# Antibody Fv variants against a thioredoxin domain-containing protein

The target is a thioredoxin domain-containing protein from leotiomyceta, possibly a single domain of it.

Target sequence: MEEISDFPQYLKASNADGTHILEATAPWCSQCKAIAPFVEKLTKKYPEARFYNYNTDTALQIAQELGANQMPTFHIFKDGELKDSITGAHGKKLEEAVAKNYDGRVEDVE

Starting Fv, with heavy (HC) and light (LC) chains each numbered sequentially: VH: QITLKESGPTLVKPTQTLTLTCTVSGFPLSLGIINWIRQPPGKALEWLGVISNAGNAYYNAAFMSRLTITKDNSKNQVVLTMNNMDPVDTATYYCARLQVTEELIGLEYWGQGTLVTVSS VL: DIQMTQSPSSLSASVGDRVTITCKASQDSTILIAWYQQKPGKAPKLLIYDASSRHTGVPDRFSGSGYGTDFTFTISSLQPEDIATYFCQQIYLWIVTFGQGTKLEIK

Computed backbone of the complex, before any changes:
């Protein structure tokens, strides 16, 4: 999982081909920590998708553009288009949104 | 082939509202980041605003009280509205796409421009 | 609010001369710098992006360099078709700022 912190990094992630998932986080976010193992599992199950996080306290321009006022919030981009937004630590909803917007190889993870 | 085309040319009287439409083709507008830039005759380029691929508009602070930028993805159209036009607003108006790739971030694609004249 | 100060405002040079144009940003923010050529009656054309990368099809006599707040655009050997106005441009937090332009003439 990559950390992004500035506007050029956000532009490249949100406009790239393929499936890109951007997670709004903060160091003090206990829900972000609670879902982190599930997100790590998703990175292995969907290896052609790219997962990013940004700190809403410091990457204000990203948080403003995406309207990320709750943590965690996930934004799913496919080929430069915003496809879905998942607010909260809802692992099943997150995986459903990723799978719906993913056309790559799916790995079997236990 | 990516193209952008501004509506017009347009003659507007002082105090009236300018409405310009940028029609895009060759890409889905939902993927586009579209800027409006103007150039008064013989003068520098002047950025007015942008609408992001997420649909948020951002404006030059000098114009933000008079500007609205909106888009309709189904029509591939971006609309600039500028209130209270004055003769100093006479310029060529451009729409331009900010291209973003792994390697490039830049205003790669421009419309041909449209002349807006503000006079009595 | 980032200001871009471009100099000179006009320049006259001979074919074969080395031409240098500068832009200075008012602050060091994560800056996406580009350079554009504009011929009379035409829309600007992207020449240089990311401060130093040439856009596709741009001749290698055109180059850019710089970091922080100080950026330079160079034509290594001026050609007759290079008569144009040149603009620097930056993007910060969605806001785009152009320099005032440099009108280049060939003597």
């Amino acid at each position: 999982m990559e950390e992004i912190s500035d506007f050029p990094q956000y532009l490249k992630a949100s406009n790239a081909d393929g499936t890109h998932i951007l997670e709004a986080t903060a160091p003090w976010c206990s829900q972000c920590k609670a879902i982190a193992p599930f997100v790590e599992k998703l990175t292995k199950k969907y290896p052609e998708a790219r997962f990013y996080n940004y700190n809403t306290d410091t990457a204000l321009q990203i948080a403003q553009e995406l309207g990320a006022n709750q943590m965690p919030t996930f934004h799913i981009f496919k080929d430069g288009e915003l496809k879905d937004s998942i607010t909260g630590a809802h692992g099943k909803k997150l995986e459903e949104a990723v799978a719906k917007n993913y056309d790559g190889r799916v790995e079997d993870v236990e | 082939q990516i193209t952008l085309k501004e509506s017009g040319p347009t003659l507007v009287k002082p105090t009236q509202t300018l409405t310009l439409t940028c029609t895009v083709s060759g890409f889905p507008l939902s993927l586009g980041i579209i800027n409006w830039i103007r150039q008064p005759p013989g003068k520098a380029l002047e950025w007015l605003g942008v609408i992001s691929n997420a649909g948020n508009a951002y404006y030059n602070a000098a114009f933000m009280s008079r500007l609205t930028i909106t888009k309709d993805n189904s029509k591939n159209q971006v609309v600039l509205t500028m209130n209270n036009m004055d003769p100093v607003d006479t310029a060529t108006y451009y729409c331009a796409r900010l291209q973003v790739t792994e390697e490039l971030i830049g205003l790669e694609y421009w419309g041909q421009g449209t002349l807006v004249t503000v006079s009595s | 609010d980032i200001q871009m100060t471009q100099s000179p405002s006009s320049l006259s040079a001979s074919v074969g001369d080395r031409v240098t144009i500068t832009c200075k940003a008012s602050q060091d923010s994560t800056i996406l710098i580009a350079w554009y050529q504009q011929k009379p009656g035409k829309a600007p054309k992207l020449l240089i992006y990311d401060a130093s990368s040439r856009h596709t099809g741009v001749p290698d006599r055109f180059s850019g360099s710089g970091y922080g707040t100080d950026f330079t655009f160079t034509i290594s050997s001026l050609q007759p078709e290079d008569i144009a106005t040149y603009f620097c441009q930056q993007i910060y937090l969605w806001i785009v700022t152009f320099g005032q332009g440099t009108k280049l003439e060939i003597k």

All structures and effects described here are computed predictions, and none has been measured.

## HC V100S/E102Q

In the starting Fv, the first template, HC V100 rests against target L11, K12 and N15, while HC E102 grazes K12. The double mutation is predicted to destabilize the complex. No reliable binding arrangement emerges. Losing valine's nonpolar surface is a plausible cause, although the two mutations cannot be separated.

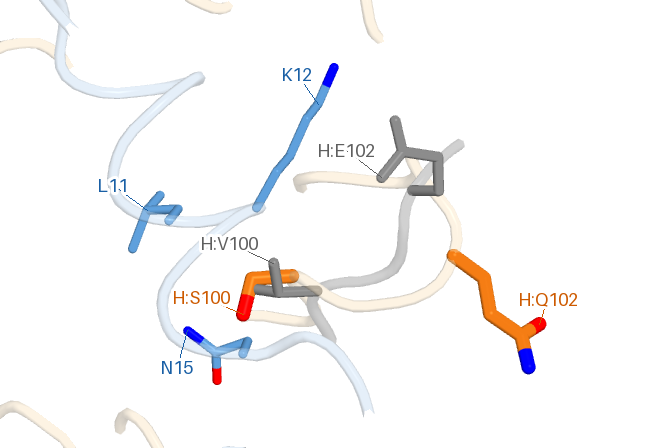
HC V100S/E102Q near target L11, K12 and N15, with old side chains gray, new ones orange and target residues blue. These views use one predicted model apiece and draw its polar contacts as dashes; only those that persist from model to model count as bonds in the text.

## LC L93F/W94F

LC L93 contacts target Q61, and LC W94 lies against F7, L11 and E65. With phenylalanine at both positions, the modelled interaction gets much stronger, and this design becomes the template. LC F93 reaches target F7, Q61, I62 and E65, while LC F94 adds Y10 to the tryptophan's partners. Together, the rings probably fit this largely helical surface more closely.

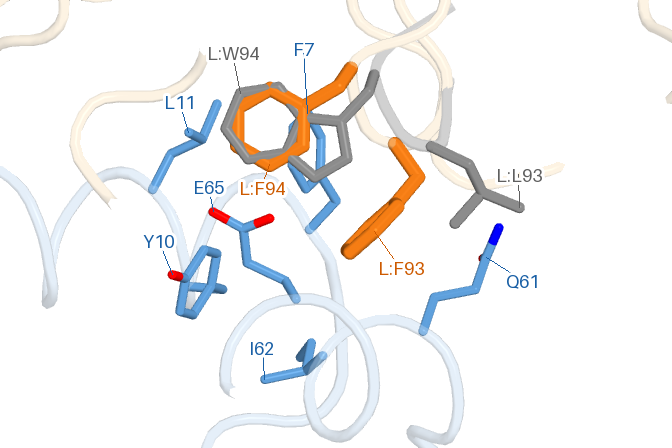
LC L93F/W94F with target F7, Y10, L11, Q61, I62 and E65.

## LC T30S

LC T30 only brushes target D6 and P8 in the template. The predicted effect of serine is neutral, and the template is kept. The same faint contacts remain, suggesting that threonine's methyl group contributes little.

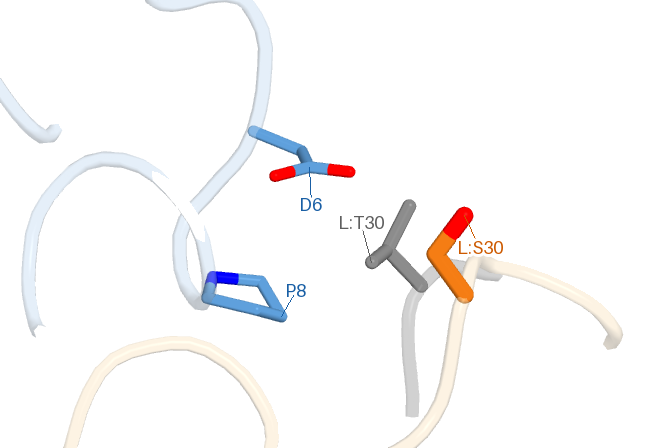
LC T30S beside target D6 and P8.

## HC N53V/N56L

HC N53 hydrogen-bonds to the backbone of target S14 and G80, and HC N56 to both backbone and side chain of E65. Replacing the pair weakens the modelled interaction. HC V53 holds no lasting contact, and HC L56 touches target E65 without hydrogen bonding. Aliphatic side chains cannot reproduce the amides' bonds, which likely explains the loss.

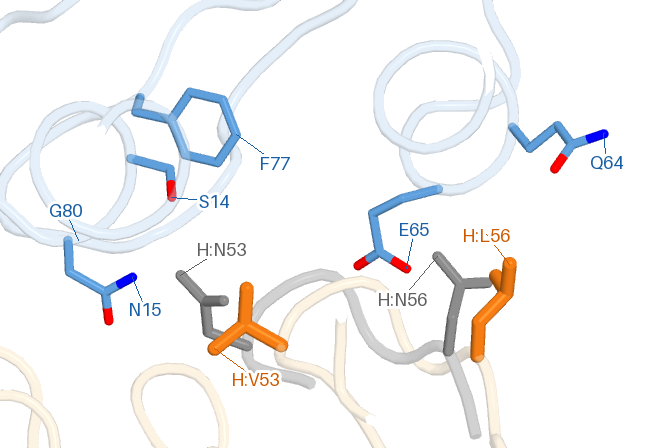
HC N53V/N56L with target S14, N15, Q64, E65, F77 and G80.

## LC T30K

Lysine replaces LC T30, which skims target D6 and P8. Predicted stability is essentially unchanged, so threonine stays. The lysine lies against target D6 and forms a salt bridge with it, but the cost of desolvating and ordering this flexible side chain may cancel the gain.

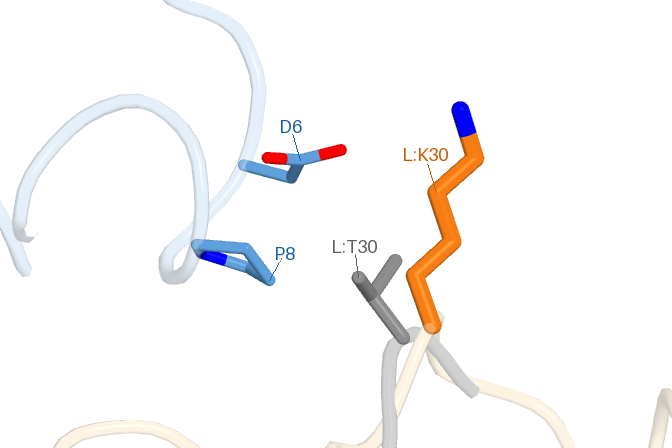
LC T30K beside target D6 and P8.

## LC F93Y/F94A

LC F93 and F94 together cover target F7, Y10, L11, Q61, I62 and E65. This design is predicted to destabilize the complex severely. LC Y93 retains target F7 and Q61 and hydrogen-bonds to Q64, whereas LC A94 scarcely reaches F7. The new bond probably cannot repay the packing lost at both positions.

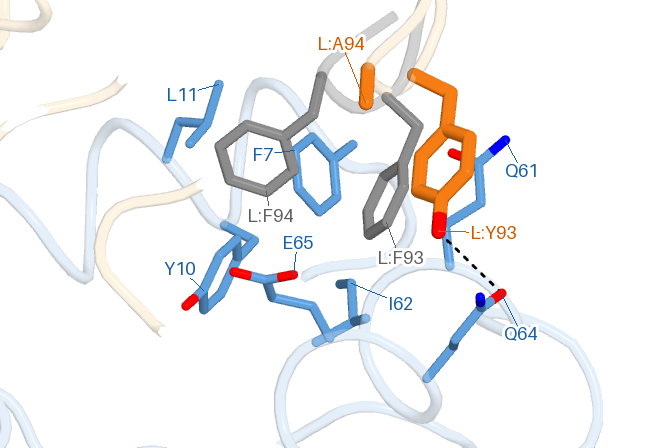
LC F93Y/F94A with target F7, Y10, L11, Q61, I62, Q64 and E65.

## LC F94R

LC F94 sits against target F7, Y10, L11 and E65. Arginine here has a strongly negative predicted effect. It keeps target F7 and forms a salt bridge with E65, but gives up Y10 and L11, and the backbone bond from HC E102 to target K12 disappears. The site appears to need nonpolar bulk more than a complementary charge.

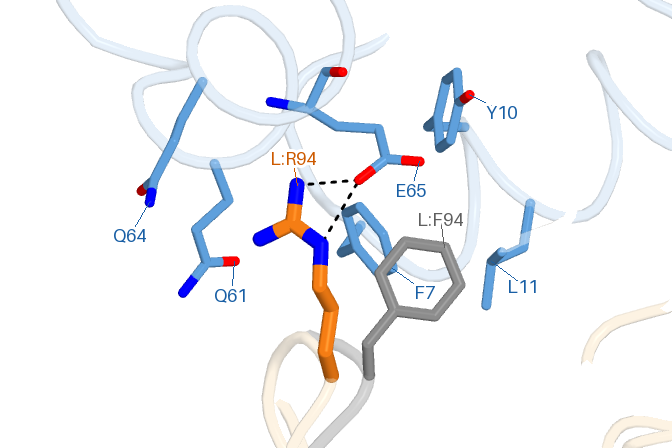
LC F94R among target F7, Y10, L11, Q61, Q64 and E65.

## LC Y92T

LC Y92 makes only marginal contact with target Q61. With threonine, the modelled interaction is about as strong as before, and the template stands. The new residue just grazes target F7, so neither side chain seems to contribute much.

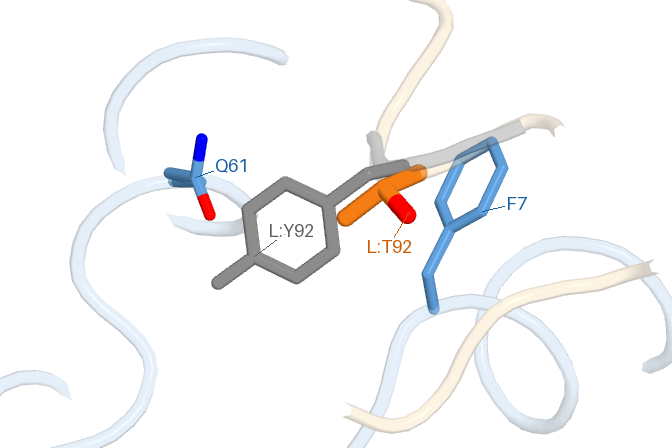
LC Y92T near target F7 and Q61.

## HC S52M/I105L

HC S52 hydrogen-bonds to target E65, and HC I105 presses against P8, L11 and K12. The modelled interaction gets much weaker when both are mutated. HC M52 contacts target F7 and E65 without the bond, and HC L105 keeps only a faint touch on L11. The HC E102 bond to target K12 is also lost, as is packing of LC F93 against E65 and LC F94 against L11. Added bulk, altered branching or both may unseat the neighboring loops.

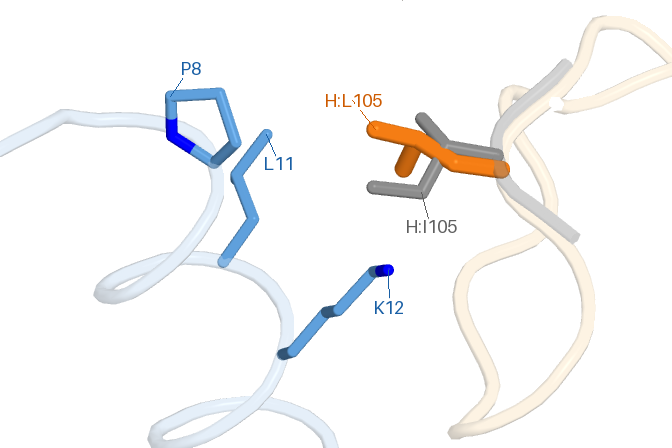
HC I105L with target P8, L11 and K12.

## HC L31V

HC L31 lies against target G80 and E81. Valine is predicted to stabilize the complex substantially and is carried into the template. It touches the same two residues, so the contacts do not explain the gain. A shorter, β-branched side chain may simply sit more easily there.

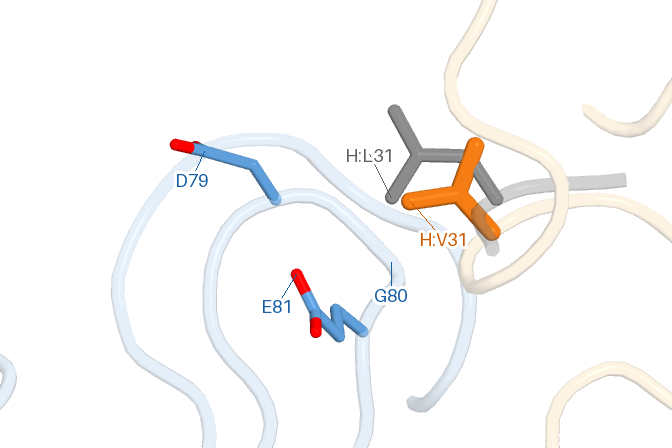
HC L31V beside target D79, G80 and E81.

## HC L29H/LC I91M

HC L29 has no persistent target contact, while LC I91 rests on target F7. The predicted effect is positive, and both mutations join the template. HC H29 meets target D79, whereas LC M91 only skims F7 and L11. New hydrogen bonds link HC S30 to the target D79 backbone, the HC G32 backbone to target E81, and HC N53 to target S14. These may outweigh the packing lost by HC V31 at target G80 and E81 and by HC I105 at K12, but neither mutation can be credited alone.

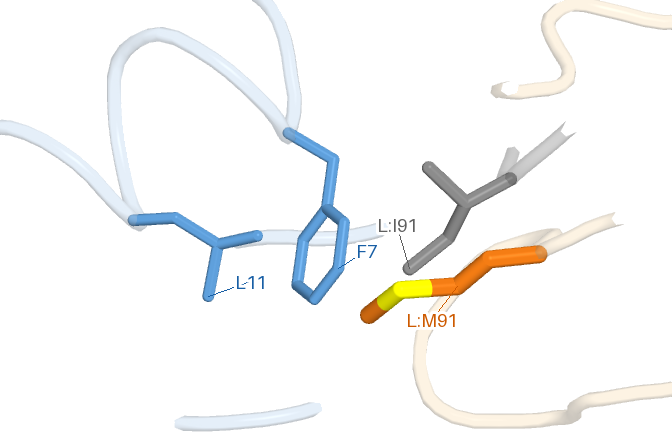
LC I91M near target F7 and L11.

## HC S52Y/T101W

HC S52 donates a hydrogen bond to target E65, and HC T101 hardly reaches K12. A large destabilization is predicted for the aromatic pair. HC Y52 lies against target F7, L11 and E65, while HC W101 remains peripheral. Despite new contacts elsewhere, the serine's bond and those gained in the preceding design are lost. As with methionine, HC position 52 seems to lack room for a large side chain.

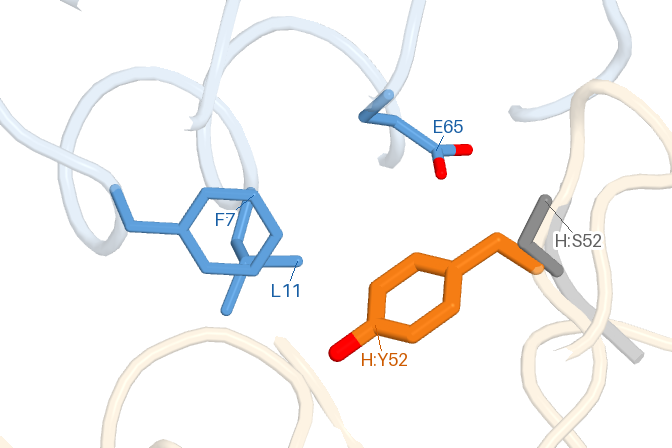
HC S52Y with target F7, L11 and E65.

## HC A54Y/V100M

HC A54 touches target L82, and HC V100 contacts L11, K12 and N15. Enlarging both makes the modelled interaction far weaker. HC Y54 spreads over target E65, L66, H75 and L82 and hydrogen-bonds to the L66 backbone, but HC M100 loses K12. HC E102 also loses its bond to target K12, and HC N53 and N73 their packing against E81. The larger residues may gain their place by displacing neighbors.

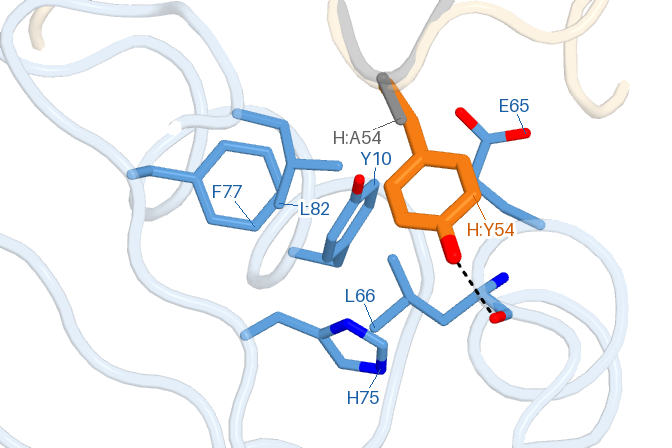
HC A54Y among target Y10, E65, L66, H75, F77 and L82.

## HC N53M/N56H

HC N53 now hydrogen-bonds to target S14, G80 and, through its own backbone, L82, while HC N56 bonds to E65. The predicted effect of this design is negative. HC H56 preserves the bonds to target E65, but HC M53 trades its network for packing against Y10 and N15. HC G32 and K71 lose their polar links to target E81, and HC A54 leaves L82. This points to HC position 53, without isolating it.

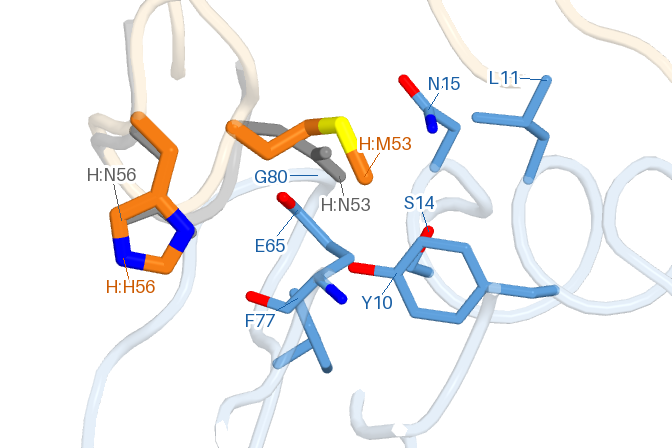
HC N53M/N56H with target Y10, L11, S14, N15, E65, F77 and G80.

## HC H29R/T101Y

HC H29 rests on target D79, and HC T101 brushes K12. The complex is predicted to be about equally stable, so the template is retained. HC R29 forms salt bridges with target D17 and D79, while HC Y101 finds no consistent partner. As with LC T30K, the added charge pairing may be too exposed to solvent to help.

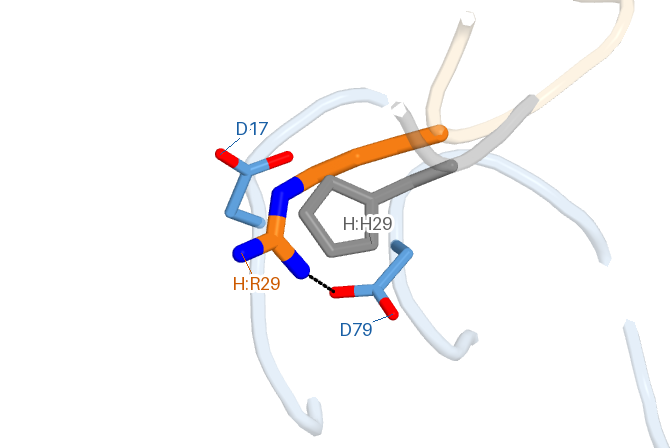
HC H29R beside target D17 and D79.

## HC H29Y/N53T

HC H29 contacts target D79, and HC N53 engages S14, G80, E81 and L82. These mutations are predicted to destabilize the complex. HC Y29 reaches target D17 and D79, and HC T53 bonds to N15 and touches F77. However, HC S30 and G32 lose their bonds to target D79 and E81, and HC A54 leaves L82. Though polar, threonine probably lacks the geometry to sustain asparagine's network.

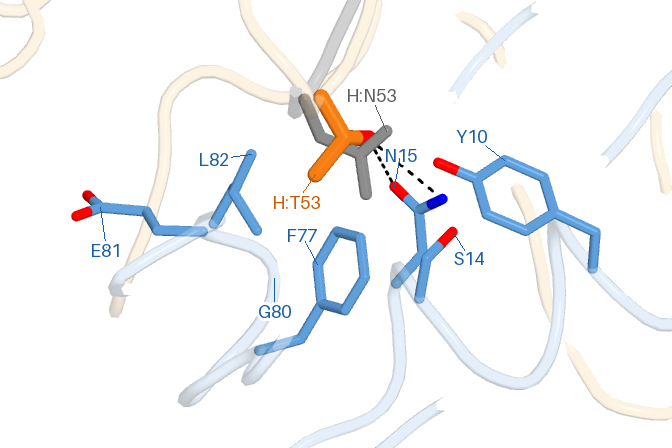
HC N53T with target Y10, S14, N15, F77, G80, E81 and L82.

## HC L29H/L31V with LC I91M/L93F/W94F

The best design carries these five mutations, and its modelled interaction is much stronger than that of the starting Fv. Its interface is predicted with confidence.

Final sequence: VH: QITLKESGPTLVKPTQTLTLTCTVSGFPHSVGIINWIRQPPGKALEWLGVISNAGNAYYNAAFMSRLTITKDNSKNQVVLTMNNMDPVDTATYYCARLQVTEELIGLEYWGQGTLVTVSS VL: DIQMTQSPSSLSASVGDRVTITCKASQDSTILIAWYQQKPGKAPKLLIYDASSRHTGVPDRFSGSGYGTDFTFTISSLQPEDIATYFCQQMYFFIVTFGQGTKLEIK

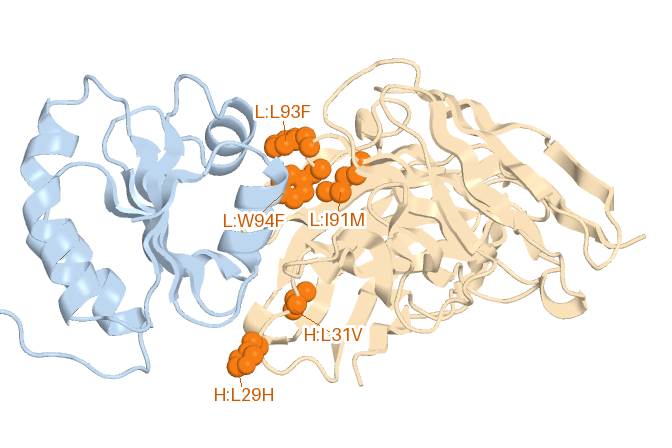
The final complex, with the target pale blue, the binder pale orange and side chains that differ from the start as orange spheres.

On the target's helical face, the predictions favor well-fitted nonpolar side chains. Phenylalanines at LC 93 and 94 cover the patch around target F7, L11, Q61 and E65, while HC V100 and I105 cover P8, L11, K12 and N15. Target E65 also takes hydrogen bonds from HC S52, N56 and Y58.

Along target D79 to L82, they favor compact residues and well-placed hydrogen bonds: valine at HC 31, asparagine at HC 53 and probably a small residue at HC 54. HC H29, S30 and G32 and framework residues HC K71 and N73 complete this contact.

The predictions argue against removing the ring at LC 94 and, on evidence from paired mutations only, against enlarging HC S52 or replacing HC N53, V100 or I105. Designs that add salt bridges at LC 30 or HC 29 show no predicted gain, and extra contacts are seldom worth disturbing the existing hydrogen bonds.